The target was a bacterial HTH araC/xylS-type domain-containing protein, possibly a single domain of it.

Target sequence: MDGIAIGTDVVGEGKGAGRHPDSKLDGQAPTPTSGLPQARLQRVTQHIQSNLHRGLPLAELSAVVNMSPYHFARLFKRSTSVPPHRFVVRQRIDAAATLLTDPEWSIQAIAKAVGFRRASHFTNTFRRITGATPSVYRNRRRGK

Starting minibinder sequence: MEELSPEKRRRFRVLDRFFRKAAERAREIKATGKASEEEVRELKEEIRMGLILMNILLMEGEQERYAGYRRELEAFLQ

A model of the two together, with the target as the first chain:
């Protein structure tokens, strides 16, 4: 491995010497990163928060920050500790919890408003994340 | 007004109530200086959720109804 880079801890250029293919593609070596740059994280987080009512496929989110979907998903998880899909779902459930404080909103209307196509999926997801069904959660909030 | 669906009326009503309450609390805090840092932080989180709900519930043109609240409350977030 001693290709010797400038600074030099990893992979030099051009010697493909012999071995497992994971240590020497210097111009192609993985770049260590700690996550998305702050500006890019803010851009995609803002995009998610402005569009929770509709589908947010991974390809759309990654395009907001000009990355491939796979690379984006890995860096997003490093920055936020959760994959993009789970982040979107958490944001939807938080918005739903706020809407549940209004008794005139049916559970089905809330589910649709925050981007769920099926009320049963919303109910199961809400319970998994908050520990209570939307109906139970609403009743606890009315009691305070 | 008469052409608003019941669903659209519910959306405006929840946002009207939310922004009115948040603005009243923010003005009270600015006028009296009486609020803990935790209370201010909680209000800021509520304001951010209200802005998110506005984006979820309303089309861009409909959001103009809340332009004054948005300006006032975004200034409070600063």
């Amino acid at each position: 491995m001693d290709g010797i880079a400038i600074g030099t801890d990893v992979v030099g250029e051009g010697k493909g010497a012999g071995r497992h293919p994971d240590s020497k593609l210097d111009g192609q070596a993985p770049t260590p990163t700690s996550g998305l740059p702050q500006a890019r994280l803010q851009r995609v987080t803002q995009h998610i928060q402005s569009n929770l009512h509709r589908g947010l496929p991974l390809a759309e989110l990654s395009a907001v920050v000009n990355m491939s979907p796979y690379h984006f998903a890995r860096l997003f998880k490093r920055s936020t500790s959760v994959p993009p899909h789970r982040f979107v779902v958490r944001q939807r459930i938080d918005a739903a919890a706020t809407l549940l404080t209004d008794p005139e909103w049916s559970i089905q209307a809330i589910a649709k408003a925050v981007g769920f196509r099926r009320a049963s999926h919303f109910t199961n997801t809400f319970r998994r994340i908050t520990g209570a069904t939307p109906s139970v959660y609403r009743n606890r909030r009315r009691g305070k | 007004m008469e052409e608003l669906s019941p669903e659209k009326r519910r959306r405006f009503r929840v946002l009207d109530r939310f922004f009115r309450k948040a603005a009243e609390r923010a003005r009270e805090i600015k006028a009296t200086g009486k609020a803990s840092e935790e209370e201010v932080r909680e209000l800021k989180e509520e304001i951010r959720m209200g802005l998110i709900l506005m984006n979820i519930l309303l089309m861009e043109g409909e959001q103009e109804r809340y332009a004054g609240y948005r300006r006032e409350l975004e200034a409070f977030l600063q």

Every structure and outcome described here was predicted by a model, and none was measured at the bench.

The first design carried E45→Y, and predicted binding was reduced. E45, in the binder's second helix, had made no consistent contact with the target. With tyrosine there, the model could not place the binder reliably, so the contacts offered no explanation. The starting design remained the parent sequence, the best so far and the basis for further replacements.

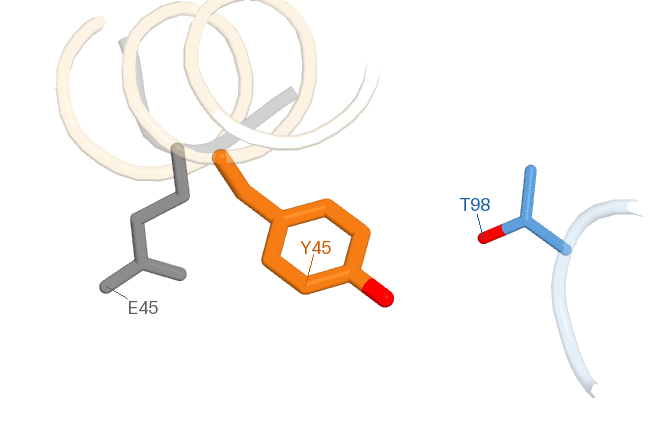
E45→Y near target T98, with the old side chain in gray, the new one in orange and the target in blue. Only one of the repeated predictions is pictured each time, with dashes for its possible hydrogen bonds; only those that persist from model to model count as bonds in the text.

R11→N, in the binder's first helix, was predicted to destabilize the complex. R11 had rested against target W105, and a long, charged arginine can lie along an aromatic ring. The shorter asparagine may have offered less there, but the modelled arrangement was too uncertain to tell.

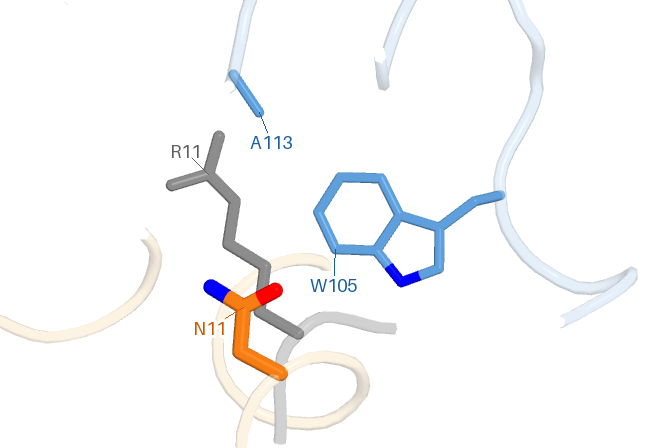
R11→N with target W105 and A113.

Combining V14→I + M49→F + I52→V gave a large predicted loss. In the parent sequence, binder V14 touched target D102, binder M49 lay across target D94, A95 and T98, and binder I52 met target Q49. All three positions stayed hydrophobic, so preserving that character was evidently not enough. No dependable structure emerged to show which change in shape mattered.

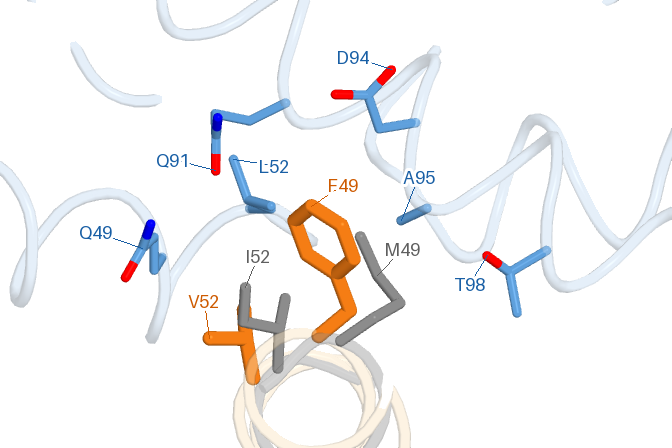
M49→F + I52→V overlaid on the parent complex, with target Q49, D94, A95 and T98.

With R10→N + R11→L + L57→I, the binder was much less likely to bind, by the model. All three original side chains had touched target W105, and binder R10 also reached target E104. Altering so much of the tryptophan's surroundings at once may have loosened this patch, although the new contacts could not be established.

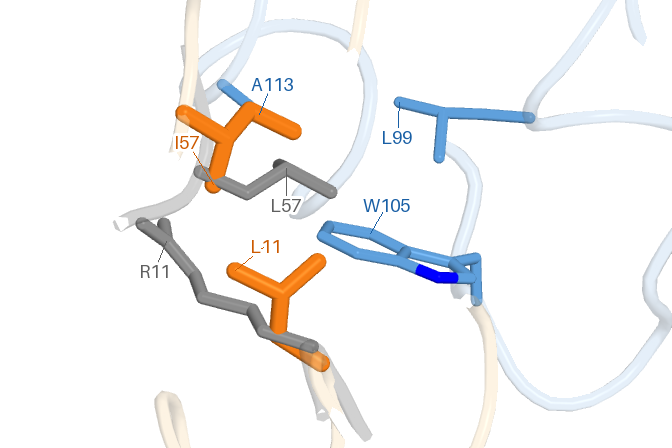
L57→I + R11→L with target L99, W105 and A113.

R10→Q left predicted binding essentially unchanged. The glutamine kept the contact with target W105 and formed a hydrogen bond to the backbone of target E104, against which the arginine had rested. Nearby, binder R13 lost its salt bridge to target D102. Gain and loss may have cancelled, and a positive charge seemed dispensable at position 10. The replacement was not carried forward.

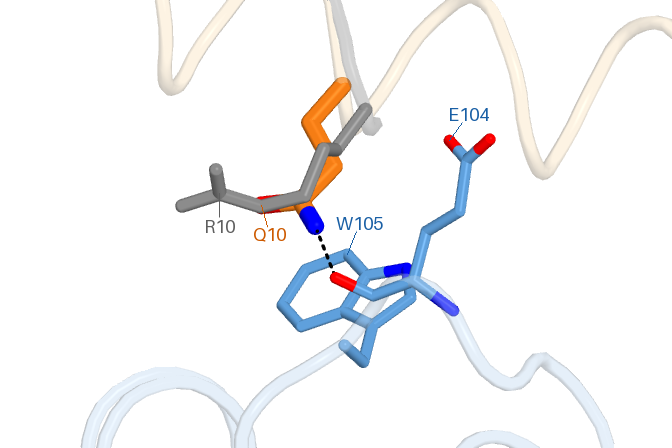
R10→Q with target E104 and W105.

The design R10→N + R11→N + L53→W was computed to be strongly unfavorable. Besides shortening both arginines beside target W105, it replaced a leucine in the binder's second helix that had nestled against target A95, T98 and L99. Tryptophan could be too bulky for that spot, but with the binder's position unresolved, its effect could not be separated from the others.

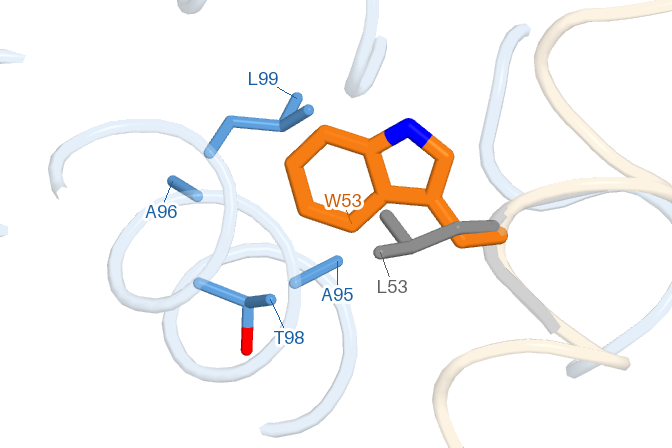
L53→W superimposed on the parent complex, with target A95, A96, T98 and L99.

Predicted binding fell sharply with R11→E + M49→S + L57→Q. Binder R11 and L57 had both contacted target W105, while binder M49 had covered target D94, A95 and T98. Serine has little of methionine's reach, glutamine is more polar than leucine, and glutamate added negative charge near an acidic target loop. Any of these could have contributed, and no trustworthy complex was obtained.

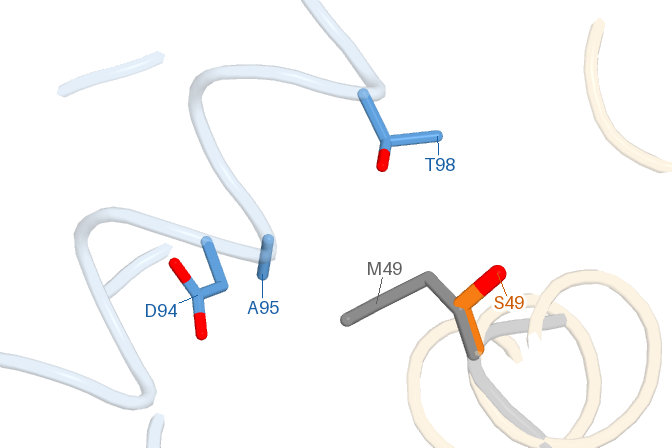
M49→S overlaid on the parent complex, with target D94, A95 and T98.

V14→I + F18→D + N55→A was predicted to destabilize the complex greatly. Binder V14, F18 and N55 had touched target D102, T98 and S50, respectively. Aspartate put a negative charge in place of a ring, close to an already acidic surface, and alanine removed the amide beside target S50. Both were plausible costs, though the model gave no firm arrangement in which to check them.

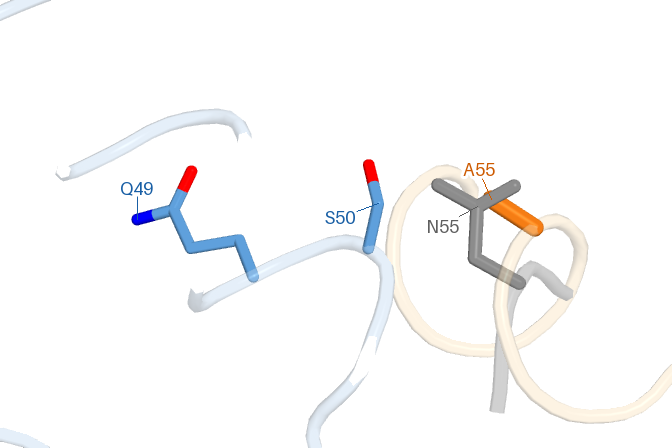
N55→A superimposed on the parent complex, with target Q49 and S50.

A large predicted loss followed R10→D + V14→H + N55→Q. Binder R10 and V14 had faced the target loop bearing D102, E104 and W105, and binder N55 had met target S50. An aspartate next to target E104 might be repelled by it. That remained an inference, since the three replacements came together and their contacts were undetermined.

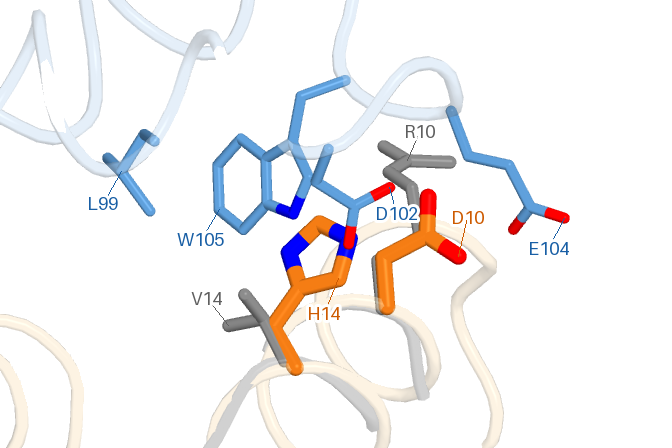
V14→H + R10→D overlaid on the parent complex, with target L99, D102, E104 and W105.

R13→F on its own reduced predicted binding. From the binder's first helix, R13 had formed salt bridges with target D102 and E104. Phenylalanine can supply neither charge nor hydrogen bond donors to those carboxylates, which probably accounted for the loss, although the altered binder was not placed with confidence.

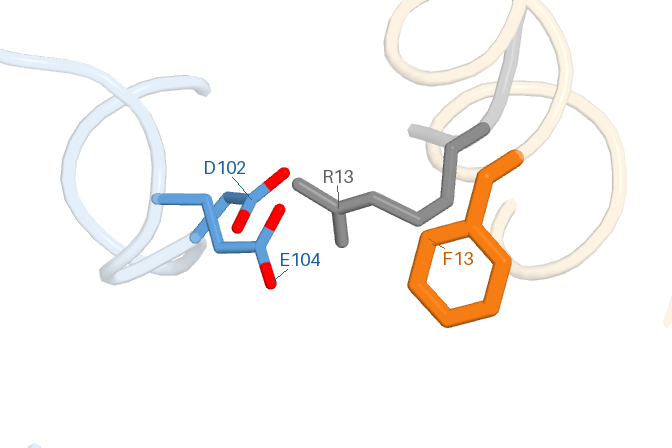
R13→F with target D102 and E104.

The model judged M49→Y + L53→Y + I56→L far less likely to bind. Binder M49 and L53 had shared target A95 and T98, and binder I56 had leaned on target L52. Two tyrosines on successive helical turns may have crowded a surface previously covered by slimmer side chains. The prediction was too unsettled to confirm a clash.

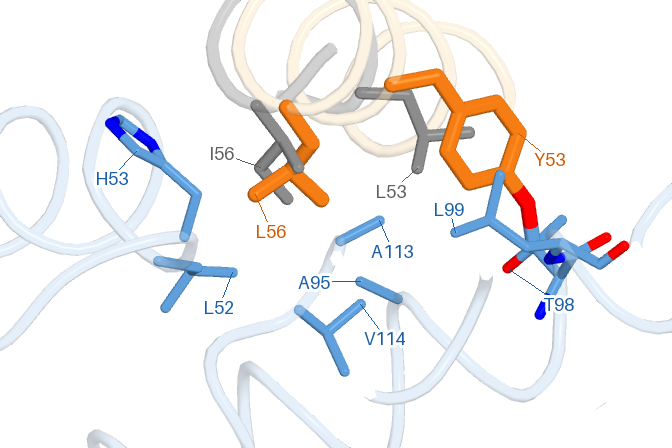
I56→L + L53→Y with target L52, H53, A95, T98, L99, A113 and V114.

R13→Y + L53→M + N55→Q was computed to be unfavorable. Like phenylalanine, tyrosine removed the charge that had paired binder R13 with target D102 and E104. The other replacements were milder, altering the binder side chains against target A95, T98 and L99 and against target S50. Losing the arginine might have sufficed, but no reliable new contacts were available.

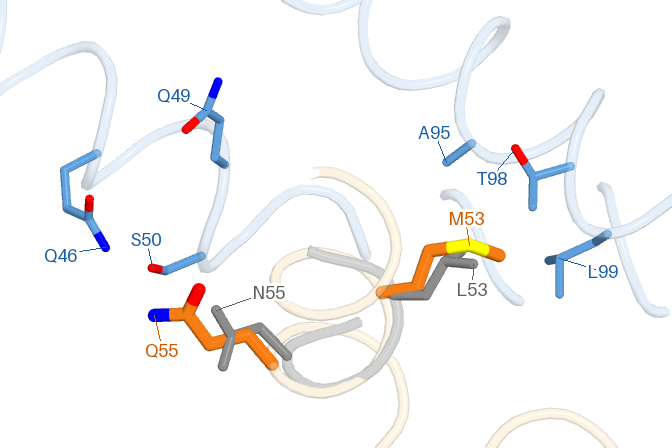
L53→M + N55→Q superimposed on the parent complex, with target Q49, S50, A95, T98 and L99.

For R10→K + I52→V + N55→D, predicted binding was greatly reduced. Lysine kept the charge beside target E104 and W105, valine trimmed the side chain touching target Q49, and aspartate charged the one touching target S50. Each replacement looked conservative, yet together they left the model unsure where the binder sat. The old contacts did not explain so large a loss.

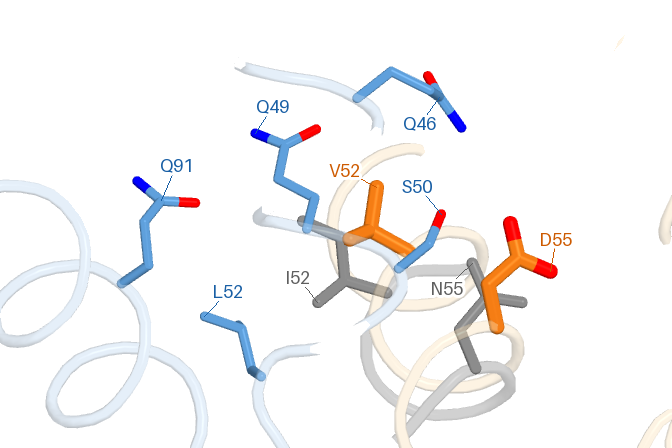
I52→V + N55→D overlaid on the parent complex, with target Q46, Q49, S50, L52 and Q91.

V14→Y + R17→K + N55→Q produced a predicted loss. Binder V14 had touched target D102, binder R17 had made a salt bridge to the same aspartate, and binder N55 had contacted target S50. Lysine retains the charge but lacks arginine's broad hydrogen bonding group. Without a credible structure, however, the result could not be pinned on any one replacement.

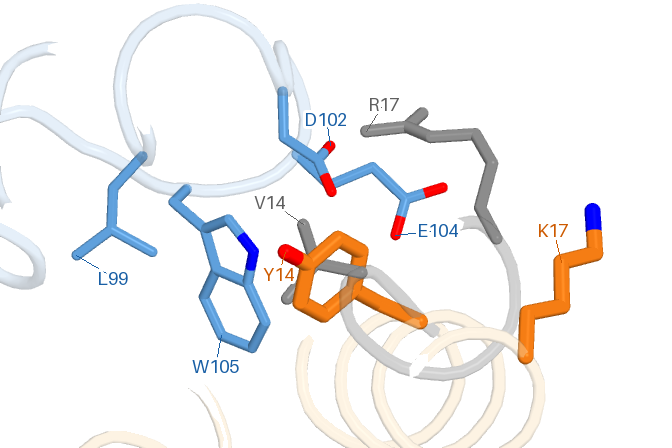
V14→Y + R17→K with target L99, D102, E104 and W105.

R11→H + F18→D + I52→F made binding much less likely, by the model. The original residues had contacted target W105, T98 and Q49, respectively, and the new contacts were unresolved. This was another large loss involving aspartate at binder position 18, consistent with a poor setting for negative charge, although the bulkier ring at position 52 or the histidine could also have been responsible.

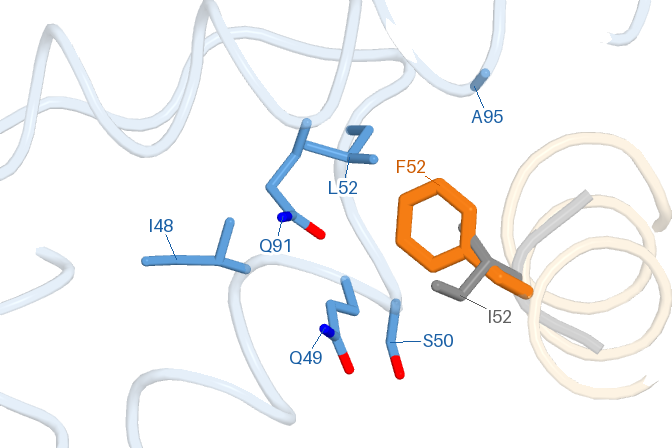
I52→F superimposed on the parent complex, with target Q49, S50, L52, Q91 and A95.

I52→T + L53→I + N55→H, all in the binder's second helix, was predicted to destabilize the complex. Threonine shrank the side chain against target Q49, isoleucine moved the branch point of the one against target A95, T98 and L99, and histidine set a ring beside target S50. Threonine and isoleucine also favor helices less than leucine does, but the uncertain model left the cause open. The parent sequence was still the starting design.

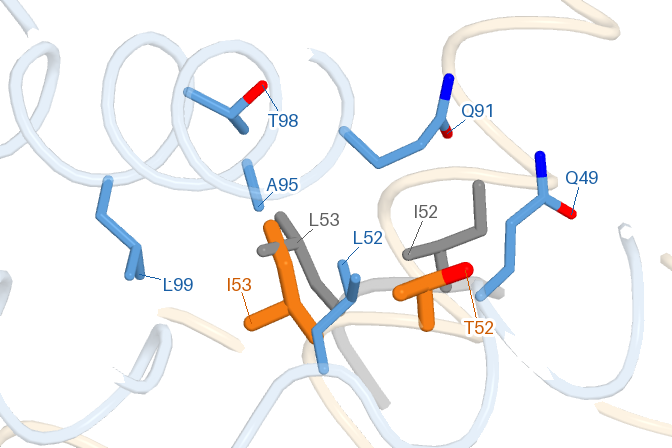
L53→I + I52→T with target Q49, L52, A95, T98 and L99.

V14→F brought a large predicted gain. Valine had reached only target D102, whereas phenylalanine kept that contact and extended to target T98 and L99. The ring probably covered nonpolar surface that valine left exposed, beside the patch held by binder L53. This apparently outweighed the loss of the salt bridge between binder R13 and target D102. The earlier tyrosine at position 14 had come with other replacements, so it was no clean test of a ring. The F14 design became the parent sequence.

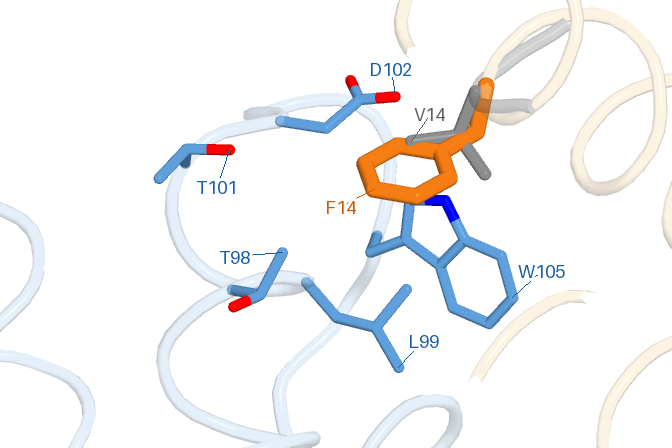
V14→F with target T98, L99, T101, D102 and W105.

On that background, R11→N + F18→H + E45→Y improved predicted binding. Binder N11 still touched target W105, H18 only grazed target T98 where phenylalanine had rested, and Y45 made a faint new contact with target D94. Binder M49 lost its contact with target A95. These shifts did not account for the gain. R11→N and E45→Y had each been unfavorable alone in the starting design, so their effects may have depended on F14 or H18. All three replacements passed into the new parent sequence.

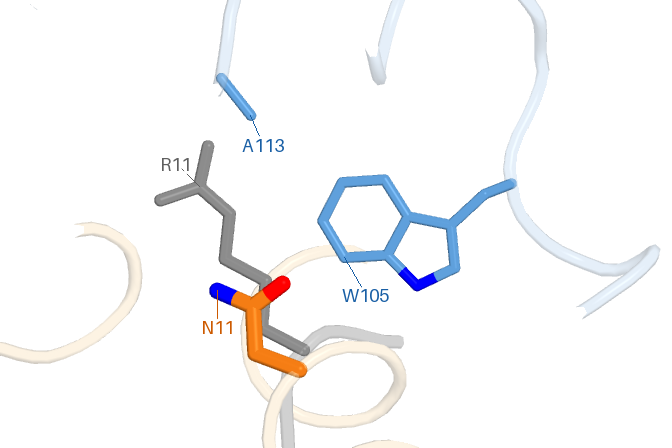
R11→N with target W105 and A113.

M49→Q + L51→F + E60→P was predicted to stabilize the complex further. Binder Q49 kept methionine's contacts with target D94 and T98 and added a hydrogen bond to the backbone of target A95. Glutamine has a similar reach but a polar tip, which may suit this partly polar surface. Binder position 51, in the second helix, and position 60, in the third, had no lasting target contact before or after. The hydrogen bond was an attractive explanation, but indirect effects of F51 or P60 could not be excluded. All three were retained.

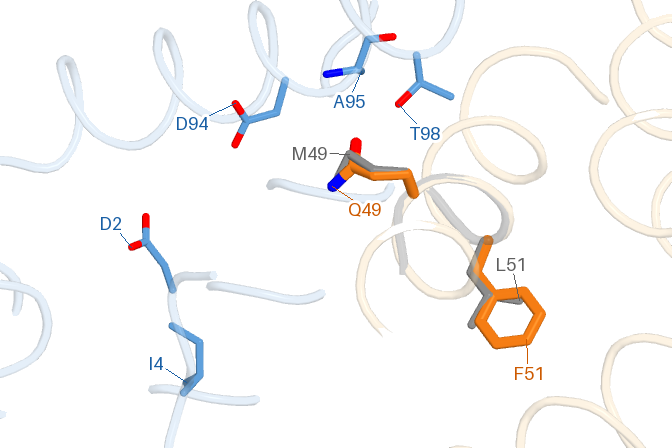
M49→Q + L51→F with target D2, I4, D94, A95 and T98.

That design was the best overall, with a confidently modelled interface and predicted binding much improved over the start. It carried R11→N + V14→F + F18→H + E45→Y + M49→Q + L51→F + E60→P.

Final minibinder sequence: MEELSPEKRRNFRFLDRHFRKAAERAREIKATGKASEEEVRELKYEIRQGFILMNILLMPGEQERYAGYRRELEAFLQ

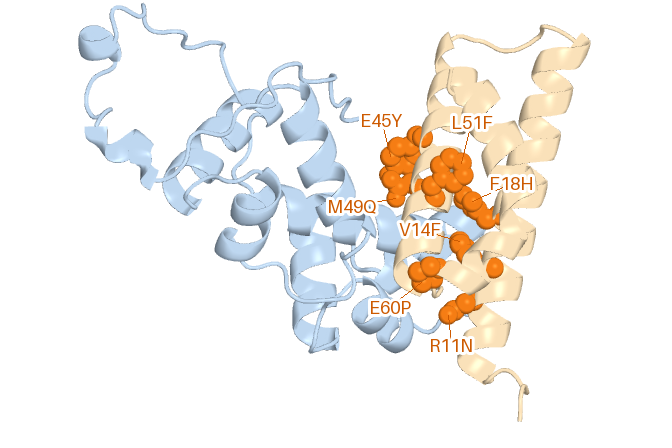
The final complex, with the target in pale blue, the binder in pale orange and the replaced side chains as orange spheres.

Overall, the predictions favored a hydrophobic center on target A95, T98 and L99, supplied by phenylalanine at binder position 14 and leucine at 53. The phenylalanine was the only replacement to give a predicted gain by itself. Beside this center, the preferred design paired arginines at binder positions 13 and 17 with target E104 and D102, respectively. Target W105 was flanked by binder L57, N11 and R10, and glutamine had served about as well at position 10. At binder position 49, a long side chain able to hydrogen bond to the target backbone appeared suitable. Binder I52, N55 and I56 completed the interface, meeting target Q49, target S50, and target L52, H53 and V114, respectively.

The predictions argued against exchanging binder R13 for an aromatic residue. More tentatively, because these replacements were only tried in combinations, they disfavored acidic residues at binder positions 10, 11, 18 and 55, large rings at 49, 52 and 53, and smaller side chains at 49 and 52. They also suggested that a replacement rejected in one parent sequence could be worth revisiting in another.